Client: The target is UPF0102 protein SAMN02745723_103111 from Enterobacterales, possibly just one domain of it: MDTIPSGTTRTGKITSHQVGACYEAIARRYLERSGLRFIDANIKYRGGELDLIMQDSDIWVFVEVRYRRNADYGHAADSVTWHKRQRLLYAAARWLAQRQLCLETTNCRFDVLAITGNQLQWLPNAFSADGST

The starting binder is a nanobody: EVQLVESGGGLVQAGGSLRLSCVASGIIVSNRMMAWYRQPPGNERDWVATILTTIPAYADSVKGRFTVSRDNAKNTLYLQMNSLEPEDTATYYCWDPNDQIWGQGTLVTVSS

Predicted complex (target, then binder):
Amino acid sequence: MDTIPSGTTRTGKITSHQVGACYEAIARRYLERSGLRFIDANIKYRGGELDLIMQDSDIWVFVEVRYRRNADYGHAADSVTWHKRQRLLYAAARWLAQRQLCLETTNCRFDVLAITGNQLQWLPNAFSADGST
Amino acid sequence: EVQLVESGGGLVQAGGSLRLSCVASGIIVSNRMMAWYRQPPGNERDWVATILTTIPAYADSVKGRFTVSRDNAKNTLYLQMNSLEPEDTATYYCWDPNDQIWGQGTLVTVSS
């Protein structure tokens, strides 16, 4: 089955980060309404990046924001690859180290927030920082 | 095919208000994320506001002054702009992120 591609492009150019801004803003608002506190966003390091950093009580929550068209891809649910996970772990460790914290001893978790069309799916603890790969 | 048509722009004095409209065809605005962007003269297009279902989000520069909403019966997205400042002068665009379709834009000029 074919996804219908966008048939009309009218004006302007827009960068991928400008596209991502609207999705990340919605993700942040959803998580805030769910009780999490906003800490920071769009943290970039050479070896990885963090989309959204929230706090759930005393737990640091590193949120990966993803957005998809309504196309069905067989790997959407498992889409955080081993390499992407390693880059997220690296970035989180760097961010915590700047605050004198260690990933292995700090109370933290990694969440995914997926937006497809008008559907928003929050996956808490999408992968573990300790003992799993 | 998807088409988005903006209207409601114009010249307004600082402190004034305008309501922009974006009439859609080929999609249903209530069942997807929709956004407003603006392009100030000589600059890049900047994100302004987004709405998904009942969740609105705003750029810091417009928070508290602008409100995004929609009217499902008219398949129309709105941007209510209050307390306008000269820095809000731009061409405003309605955007469908899912199909990556833009409207033609509507010019807003805010005079001091």
């Amino acid at each position: 089955m074919d996804t219908i591609p966008s048939g009309t492009t009218r004006t302007g150019k827009i960068t991928s980060h400008q596209v991502g801004a609207c999705y990340e803003a919605i993700a942040r608002r959803y998580l805030e309404r769910s009780g999490l506190r906003f800490i920071d966003a769009n943290i970039k390091y050479r070896g990885g990046e963090l989309d959204l950093i929230m706090q759930d009580s005393d737990i640091w929550v590193f949120v990966e924001v993803r957005y998809r068209r309504n196309a069905d891809y067989g790997h959407a649910a498992d889409s955080v690859t081993w390499h992407k996970r390693q880059r997220l772990l690296y970035a989180a460790a760097r961010w915590l180290a700047q605050r004198q914290l260690c990933l292995e001893t700090t109370n933290c978790r990694f969440d995914v927030l997926a937006i497809t069309g008008n559907q928003l799916q929050w996956l808490p603890n999408a992968f573990s920082a300790d003992g799993s790969t | 095919e998807v088409q988005l048509v903006e209207s409601g722009g114009g010249l307004v004095q600082a402190g004034g208000s305008l309501r922009l409209s974006c009439v859609a065809s080929g999609i249903i605005v209530s069942n997807r994320m929709m956004a407003w962007y603006r392009q100030p003269p000589g600059n890049e297009r900047d994100w302004v506001a987004t709405i998904l279902t009942t969740i609105p989000a705003y750029a810091d520069s417009v928070k508290g002054r602008f409100t995004v909403s929609r009217d499902n019966a008219k398949n129309t997205l709105y941007l209510q702009m209050n307390s306008l400042e000269p820095e809000d002068t731009a061409t405003y665009y309605c955007w469908d992120p899912n199909d990556q379709i833009w409207g033609q834009g509507t010019l807003v000029t805010v005079s001091s």

Where do they meet?

Consultant: Mainly along a target helix carrying Gln18, Val19, Cys22, Tyr23, Ala25, Ile26, Arg29, Tyr30 and Arg33, with loop residues Ile14, Arg69 and Asn118 nearby. The binder's CDR1 and CDR2 gather around target Ile26, while CDR3 and the framework cover the earlier helical turns and neighbouring loops. Numbering is sequential along each chain, without an antibody scheme. All structures and binding changes here come from a predictive model, not from laboratory measurements.

Client: What does Q100S do in CDR3?

Consultant: Predicted binding is unchanged. Binder Gln100 has no consistent partner, and the smaller serine only grazes target Ser6, Gly7 and Arg69. The starting design remains the incumbent, the best so far.

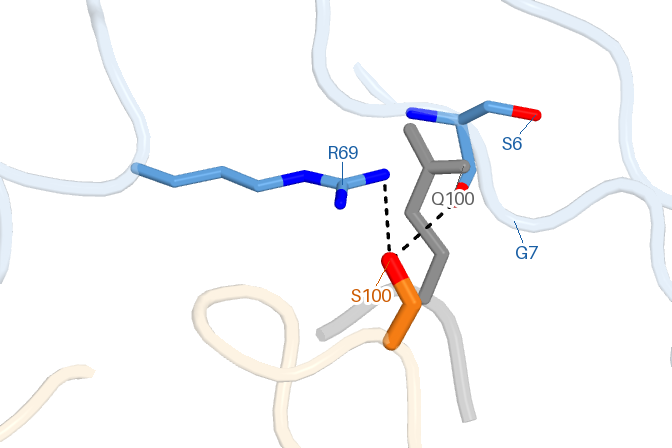
Q100S beside target Ser6, Gly7 and Arg69, with the old side chain gray, the new one orange and target residues blue. Here and below, any dashes link polar atoms that lie close in one sampled model; a bond that most other predictions lack is treated as absent in the text.

Client: And L52N/D99Y, in CDR2 and CDR3?

Consultant: Computed binding goes down sharply. Binder Leu52 rests against target Ile26 and Asn118, while Asp99 has no stable contact. The mutant cannot be placed reliably. A polar amide may suit Ile26 poorly, but either mutation could be responsible.

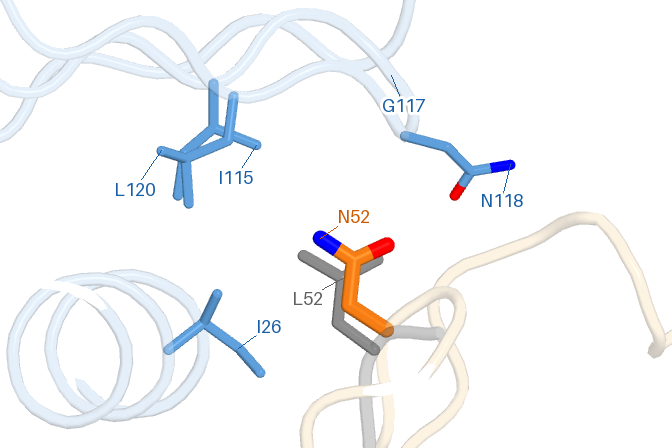
L52N among target Ile26, Ile115, Asn118 and Leu120.

Client: What about P97A in CDR3?

Consultant: It scores above the start and becomes the incumbent. Proline lies against target Tyr23, whereas alanine only brushes Tyr23 and Arg69. Elsewhere, binder Thr54 gains a backbone hydrogen bond to target Arg33, while binder Trp95 and Asn98 lose packing against Cys22 and Arg69, respectively. Removing the rigid ring may let the binder settle differently, though these contacts offer no clear explanation.

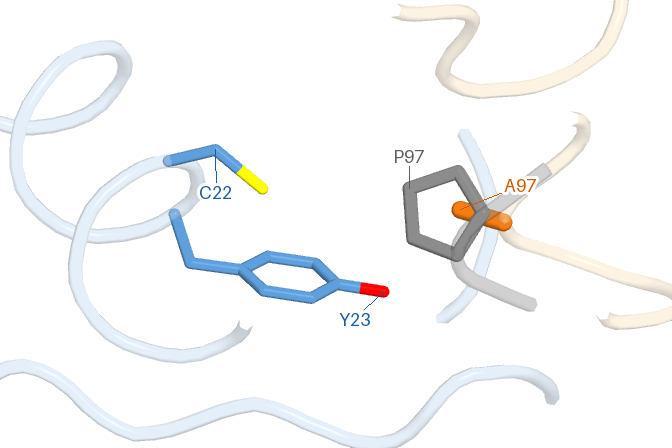
P97A beside target Cys22 and Tyr23.

Client: With Ala97 carried forward, how does N31S/T53I fare?

Consultant: It scores level with the incumbent and is not kept. Although the binder shifts, its CDR1 residue 31 still bonds to target Asn118 through the backbone, which serine supplies just as well. CDR2 residue 53 only skims Asn118 either way.

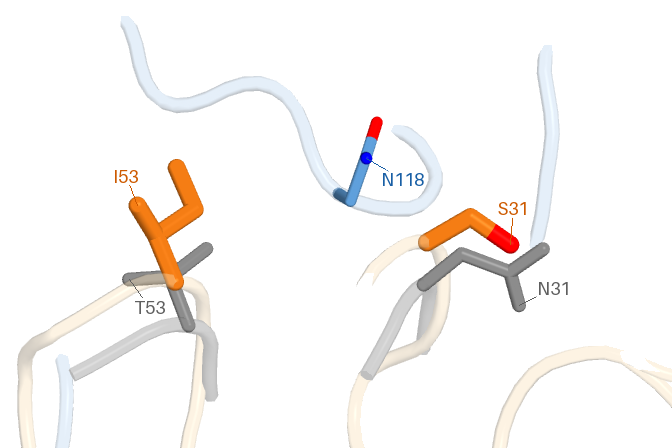
N31S/T53I around target Asn118.

Client: And W95K/I101W in CDR3?

Consultant: The modelled interaction gets weaker. Binder Trp95 covers target Val19, while lysine lies against Ile14 instead. The new Trp101 reaches target Arg10, where isoleucine had no regular partner, and binder Asn98 gains hydrogen bonds. Losing the aromatic ring at 95 may outweigh those additions.

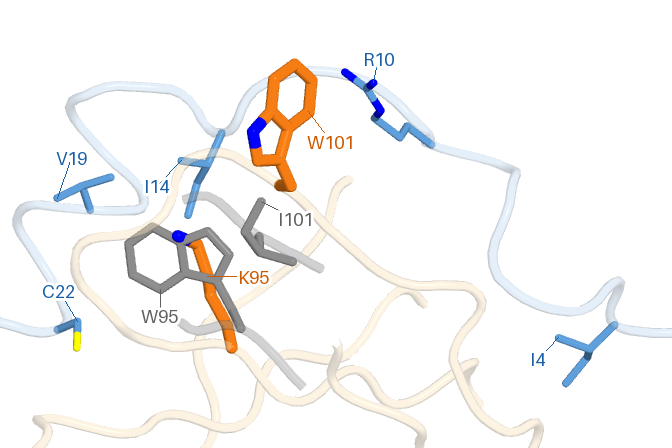
W95K/I101W with target Arg10, Ile14, Val19 and Cys22.

Client: What happens with T50S/I101T?

Consultant: Computed binding holds steady, so the incumbent stays. In CDR2, Thr50 touches target Cys22 and Ile26; serine, lacking the methyl group, keeps only Ile26. Binder residue 101 remains without a lasting contact.

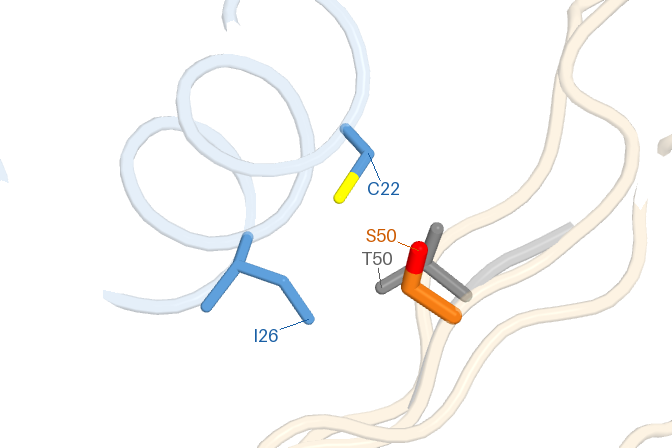
T50S against target Cys22 and Ile26.

Client: How about R32T/W95N, in CDR1 and CDR3?

Consultant: That mutant is inferior by the score. Binder residue 32 loses its faint contact with target Asn118, residue 95 leaves target Val19, and the binder repositions. This again suggests that tryptophan's broad hydrophobic face is useful, although its replacement is not isolated.

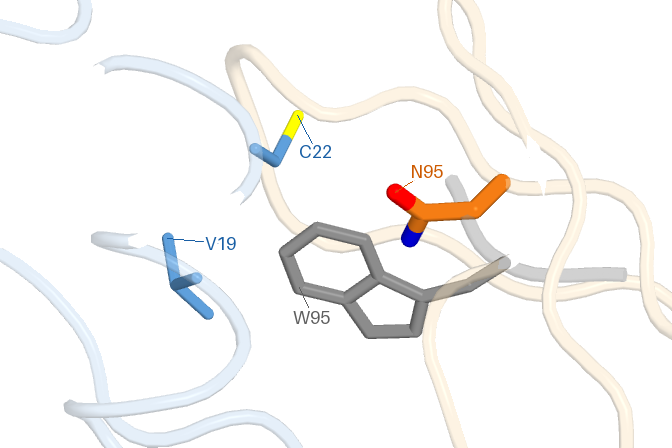
W95N near target Val19 and Cys22.

Client: And L52E/P56D in CDR2?

Consultant: Predicted binding is greatly reduced. Unlike leucine, Glu52 hardly reaches target Ile26 and no longer packs against Asn118. Asp56 makes a backbone hydrogen bond to target Arg29, which proline only grazed. A plausible cost is placing a charge beside a hydrophobic patch.

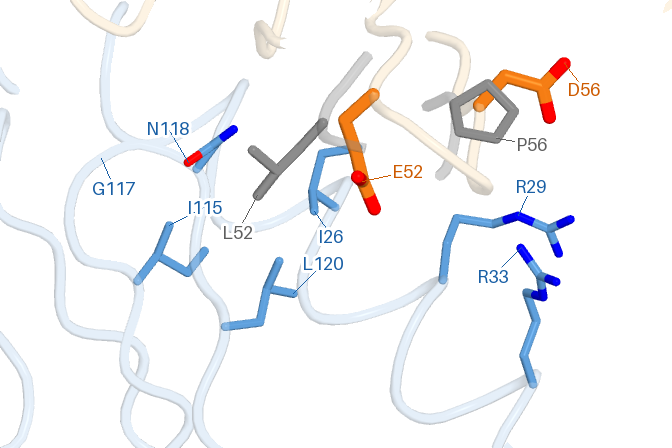
L52E/P56D with target Ile26, Arg29, Arg33 and Asn118.

Client: What does N31G/I55L give?

Consultant: A tie, leaving the incumbent in place. Even glycine at 31 keeps the backbone bond to target Asn118. In CDR2, Leu55 retains target Arg29 and Tyr30 and trades Ile26 for Arg33, so a similar aliphatic side chain seems acceptable.

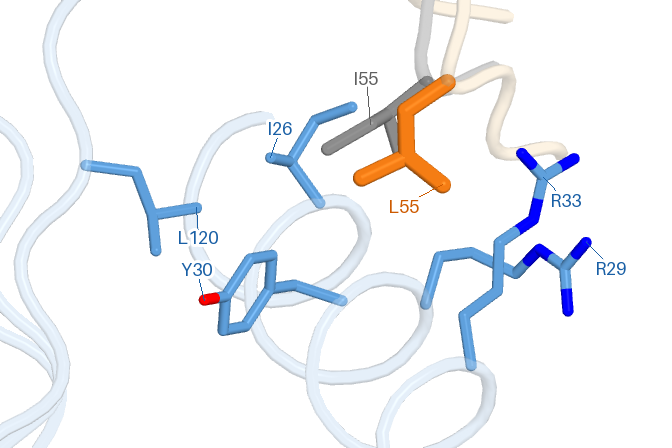
I55L among target Ile26, Arg29, Tyr30 and Arg33.

Client: And R32G/T53S?

Consultant: Predicted binding is essentially unchanged, and neither mutation is kept. Both original residues only brush target Asn118; Gly32 still does, while Ser53 loses touch. These side chains appear to contribute little.

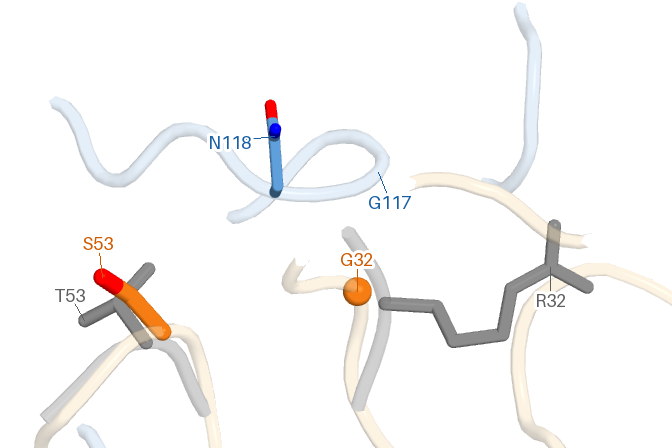
R32G/T53S near target Gly117 and Asn118.

Client: What about T54E in CDR2?

Consultant: It scores alongside the incumbent, which stays. Thr54's backbone bond to target Arg33 gives way to a glancing contact. Glutamate complements arginine's charge, but no salt bridge appears in the model.

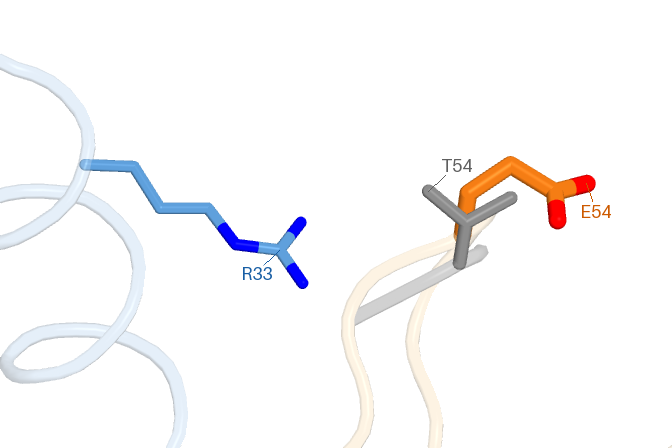
T54E beside target Arg33.

Client: How does M33F/I55L compare?

Consultant: The modelled interaction is about as strong, so it is not adopted. In CDR1, Met33 lies on target Tyr23 and Ile26, and phenylalanine adds Cys22. Leu55 keeps isoleucine's partners and adds target Arg33, but binder Thr54 loses its bond to that arginine. The changes may offset each other.

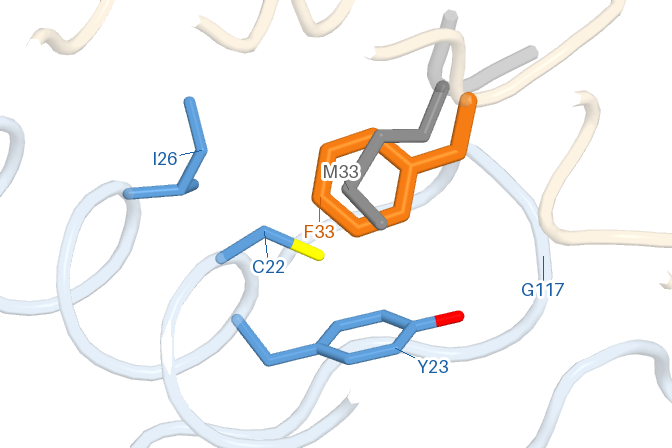
M33F against target Cys22, Tyr23 and Ile26.

Client: And M33F/P56I?

Consultant: Computed binding stays about the same, as does the incumbent. Compared with methionine, Phe33 adds target Cys22 and Ile115, plus a backbone bond to Asn118. Ile56, like proline, only skims the helix. The extra contacts bring no evident benefit, for reasons the structure leaves unclear.

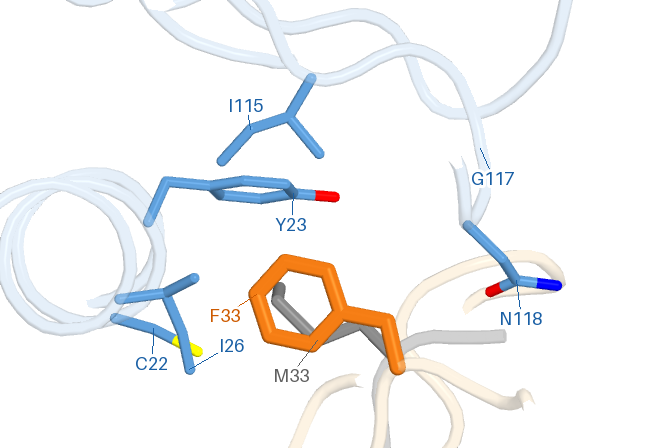
M33F with target Cys22, Tyr23, Ile26, Ile115 and Asn118.

Client: What about M33F/T54D?

Consultant: Predicted binding is improved, making this mutant the incumbent. Phe33 covers target Cys22, Tyr23 and Ile26, and its backbone bonds to Asn118. Asp54 keeps threonine's backbone bond to target Arg33 and adds a salt bridge with it. Since the other Phe33 mutants only tie, that bridge is a plausible contributor, with aspartate perhaps fitting where the longer glutamate does not. Without T54D alone, however, the credit belongs to the pair.

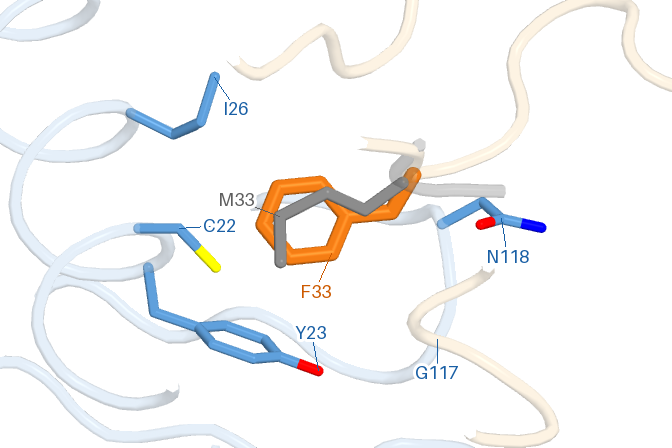
M33F with target Cys22, Tyr23, Ile26 and Asn118.

Client: On that background, what does T50R/D54Y do?

Consultant: It scores far below the incumbent. No dependable binding arrangement emerges, so any explanation rests on the old contacts. Arginine may be too large and charged for Thr50's place against target Cys22 and Ile26, and tyrosine cannot reproduce Asp54's salt bridge to target Arg33.

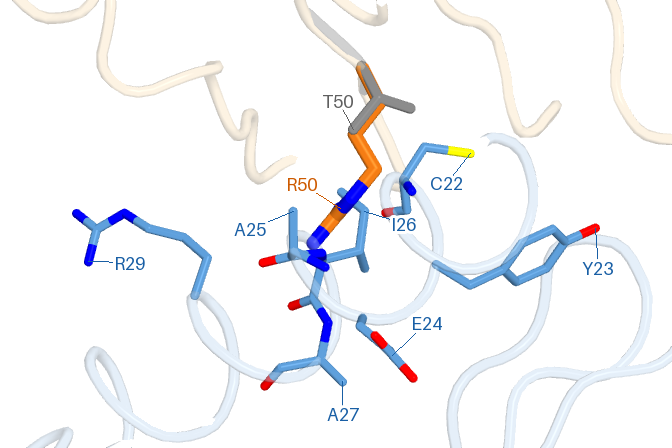
T50R laid onto the incumbent's pose, near target Cys22, Ala25, Ile26 and Arg29.

Client: And N31Y/I55E?

Consultant: The modelled interaction gets much weaker. In the incumbent, Asn31 lightly touches target Asn118, and Ile55 nestles against target Ile26, Arg29 and Tyr30. The mutant's placement is too uncertain to interpret. Glutamate may forfeit hydrophobic packing despite the nearby arginines, and tyrosine's bulk could also interfere.

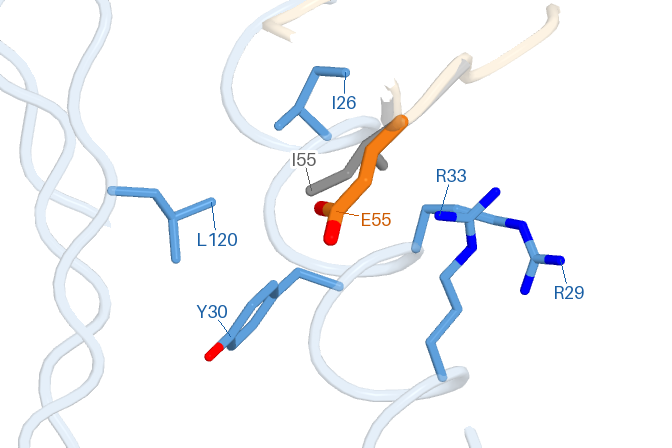
I55E laid onto the incumbent's pose, among target Ile26, Arg29, Tyr30 and Arg33.

Client: How does F33Y/L52P fare?

Consultant: Computed binding goes down steeply. Pro52 loses leucine's contacts with target Ile26 and Asn118. Tyr33 touches those residues but leaves Cys22 and Tyr23. The binder shifts, gaining CDR3 contacts while losing Asp54's backbone bond and much of Ile55's packing. Proline may distort CDR2, and the added hydroxyl at 33 may favor another position.

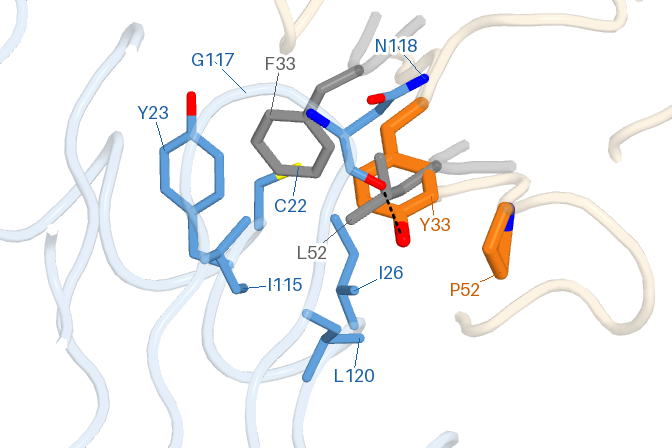
F33Y/L52P with target Cys22, Tyr23, Ile26 and Asn118.

Client: Which design comes out best overall?

Consultant: The one carrying M33F/T54D/P97A: EVQLVESGGGLVQAGGSLRLSCVASGIIVSNRFMAWYRQPPGNERDWVATILTDIPAYADSVKGRFTVSRDNAKNTLYLQMNSLEPEDTATYYCWDANDQIWGQGTLVTVSS

It scores above the start, and its predicted interface carries moderate confidence.

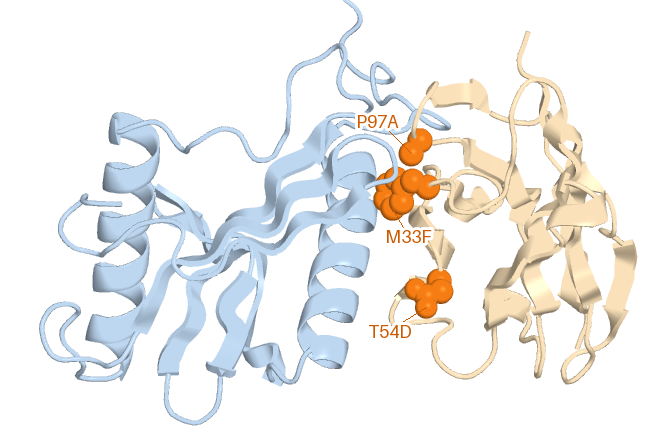
The whole final complex, with the target pale blue, the binder pale orange and the side chains changed by M33F/T54D/P97A as orange spheres.

Client: So what does this target want from a binder?

Consultant: The predictions favor hydrophobic cover around target Ile26. The binder supplies it with phenylalanine or methionine at 33, leucine at 52, isoleucine or leucine at 55, and a small threonine or serine at 50. At the edge, they favor Asp54 facing target Arg33, in combination with Phe33. In CDR3, they prefer alanine to proline at 97 and support retaining Trp95, although it is not a main contact in the final model.

The binder's framework also takes part: Tyr37 and Arg45 bond to target Gln18, Trp47 covers target Cys22 and Ala25, and Trp102 meets target Ile14. Binder Lys63 sits near the like-charged target Arg28. No mutant probes these positions.

Binder positions 31, 32, 53 and 100 look more tolerant, particularly of small side chains. The predictions argue against polar, charged or proline residues at 52, arginine at 50, glutamate at 55, and polar replacements for Trp95. Each of those warnings is inferred from double mutants, but together they favor keeping charge off the hydrophobic centre and placing it at the rim, where it can reach a partner.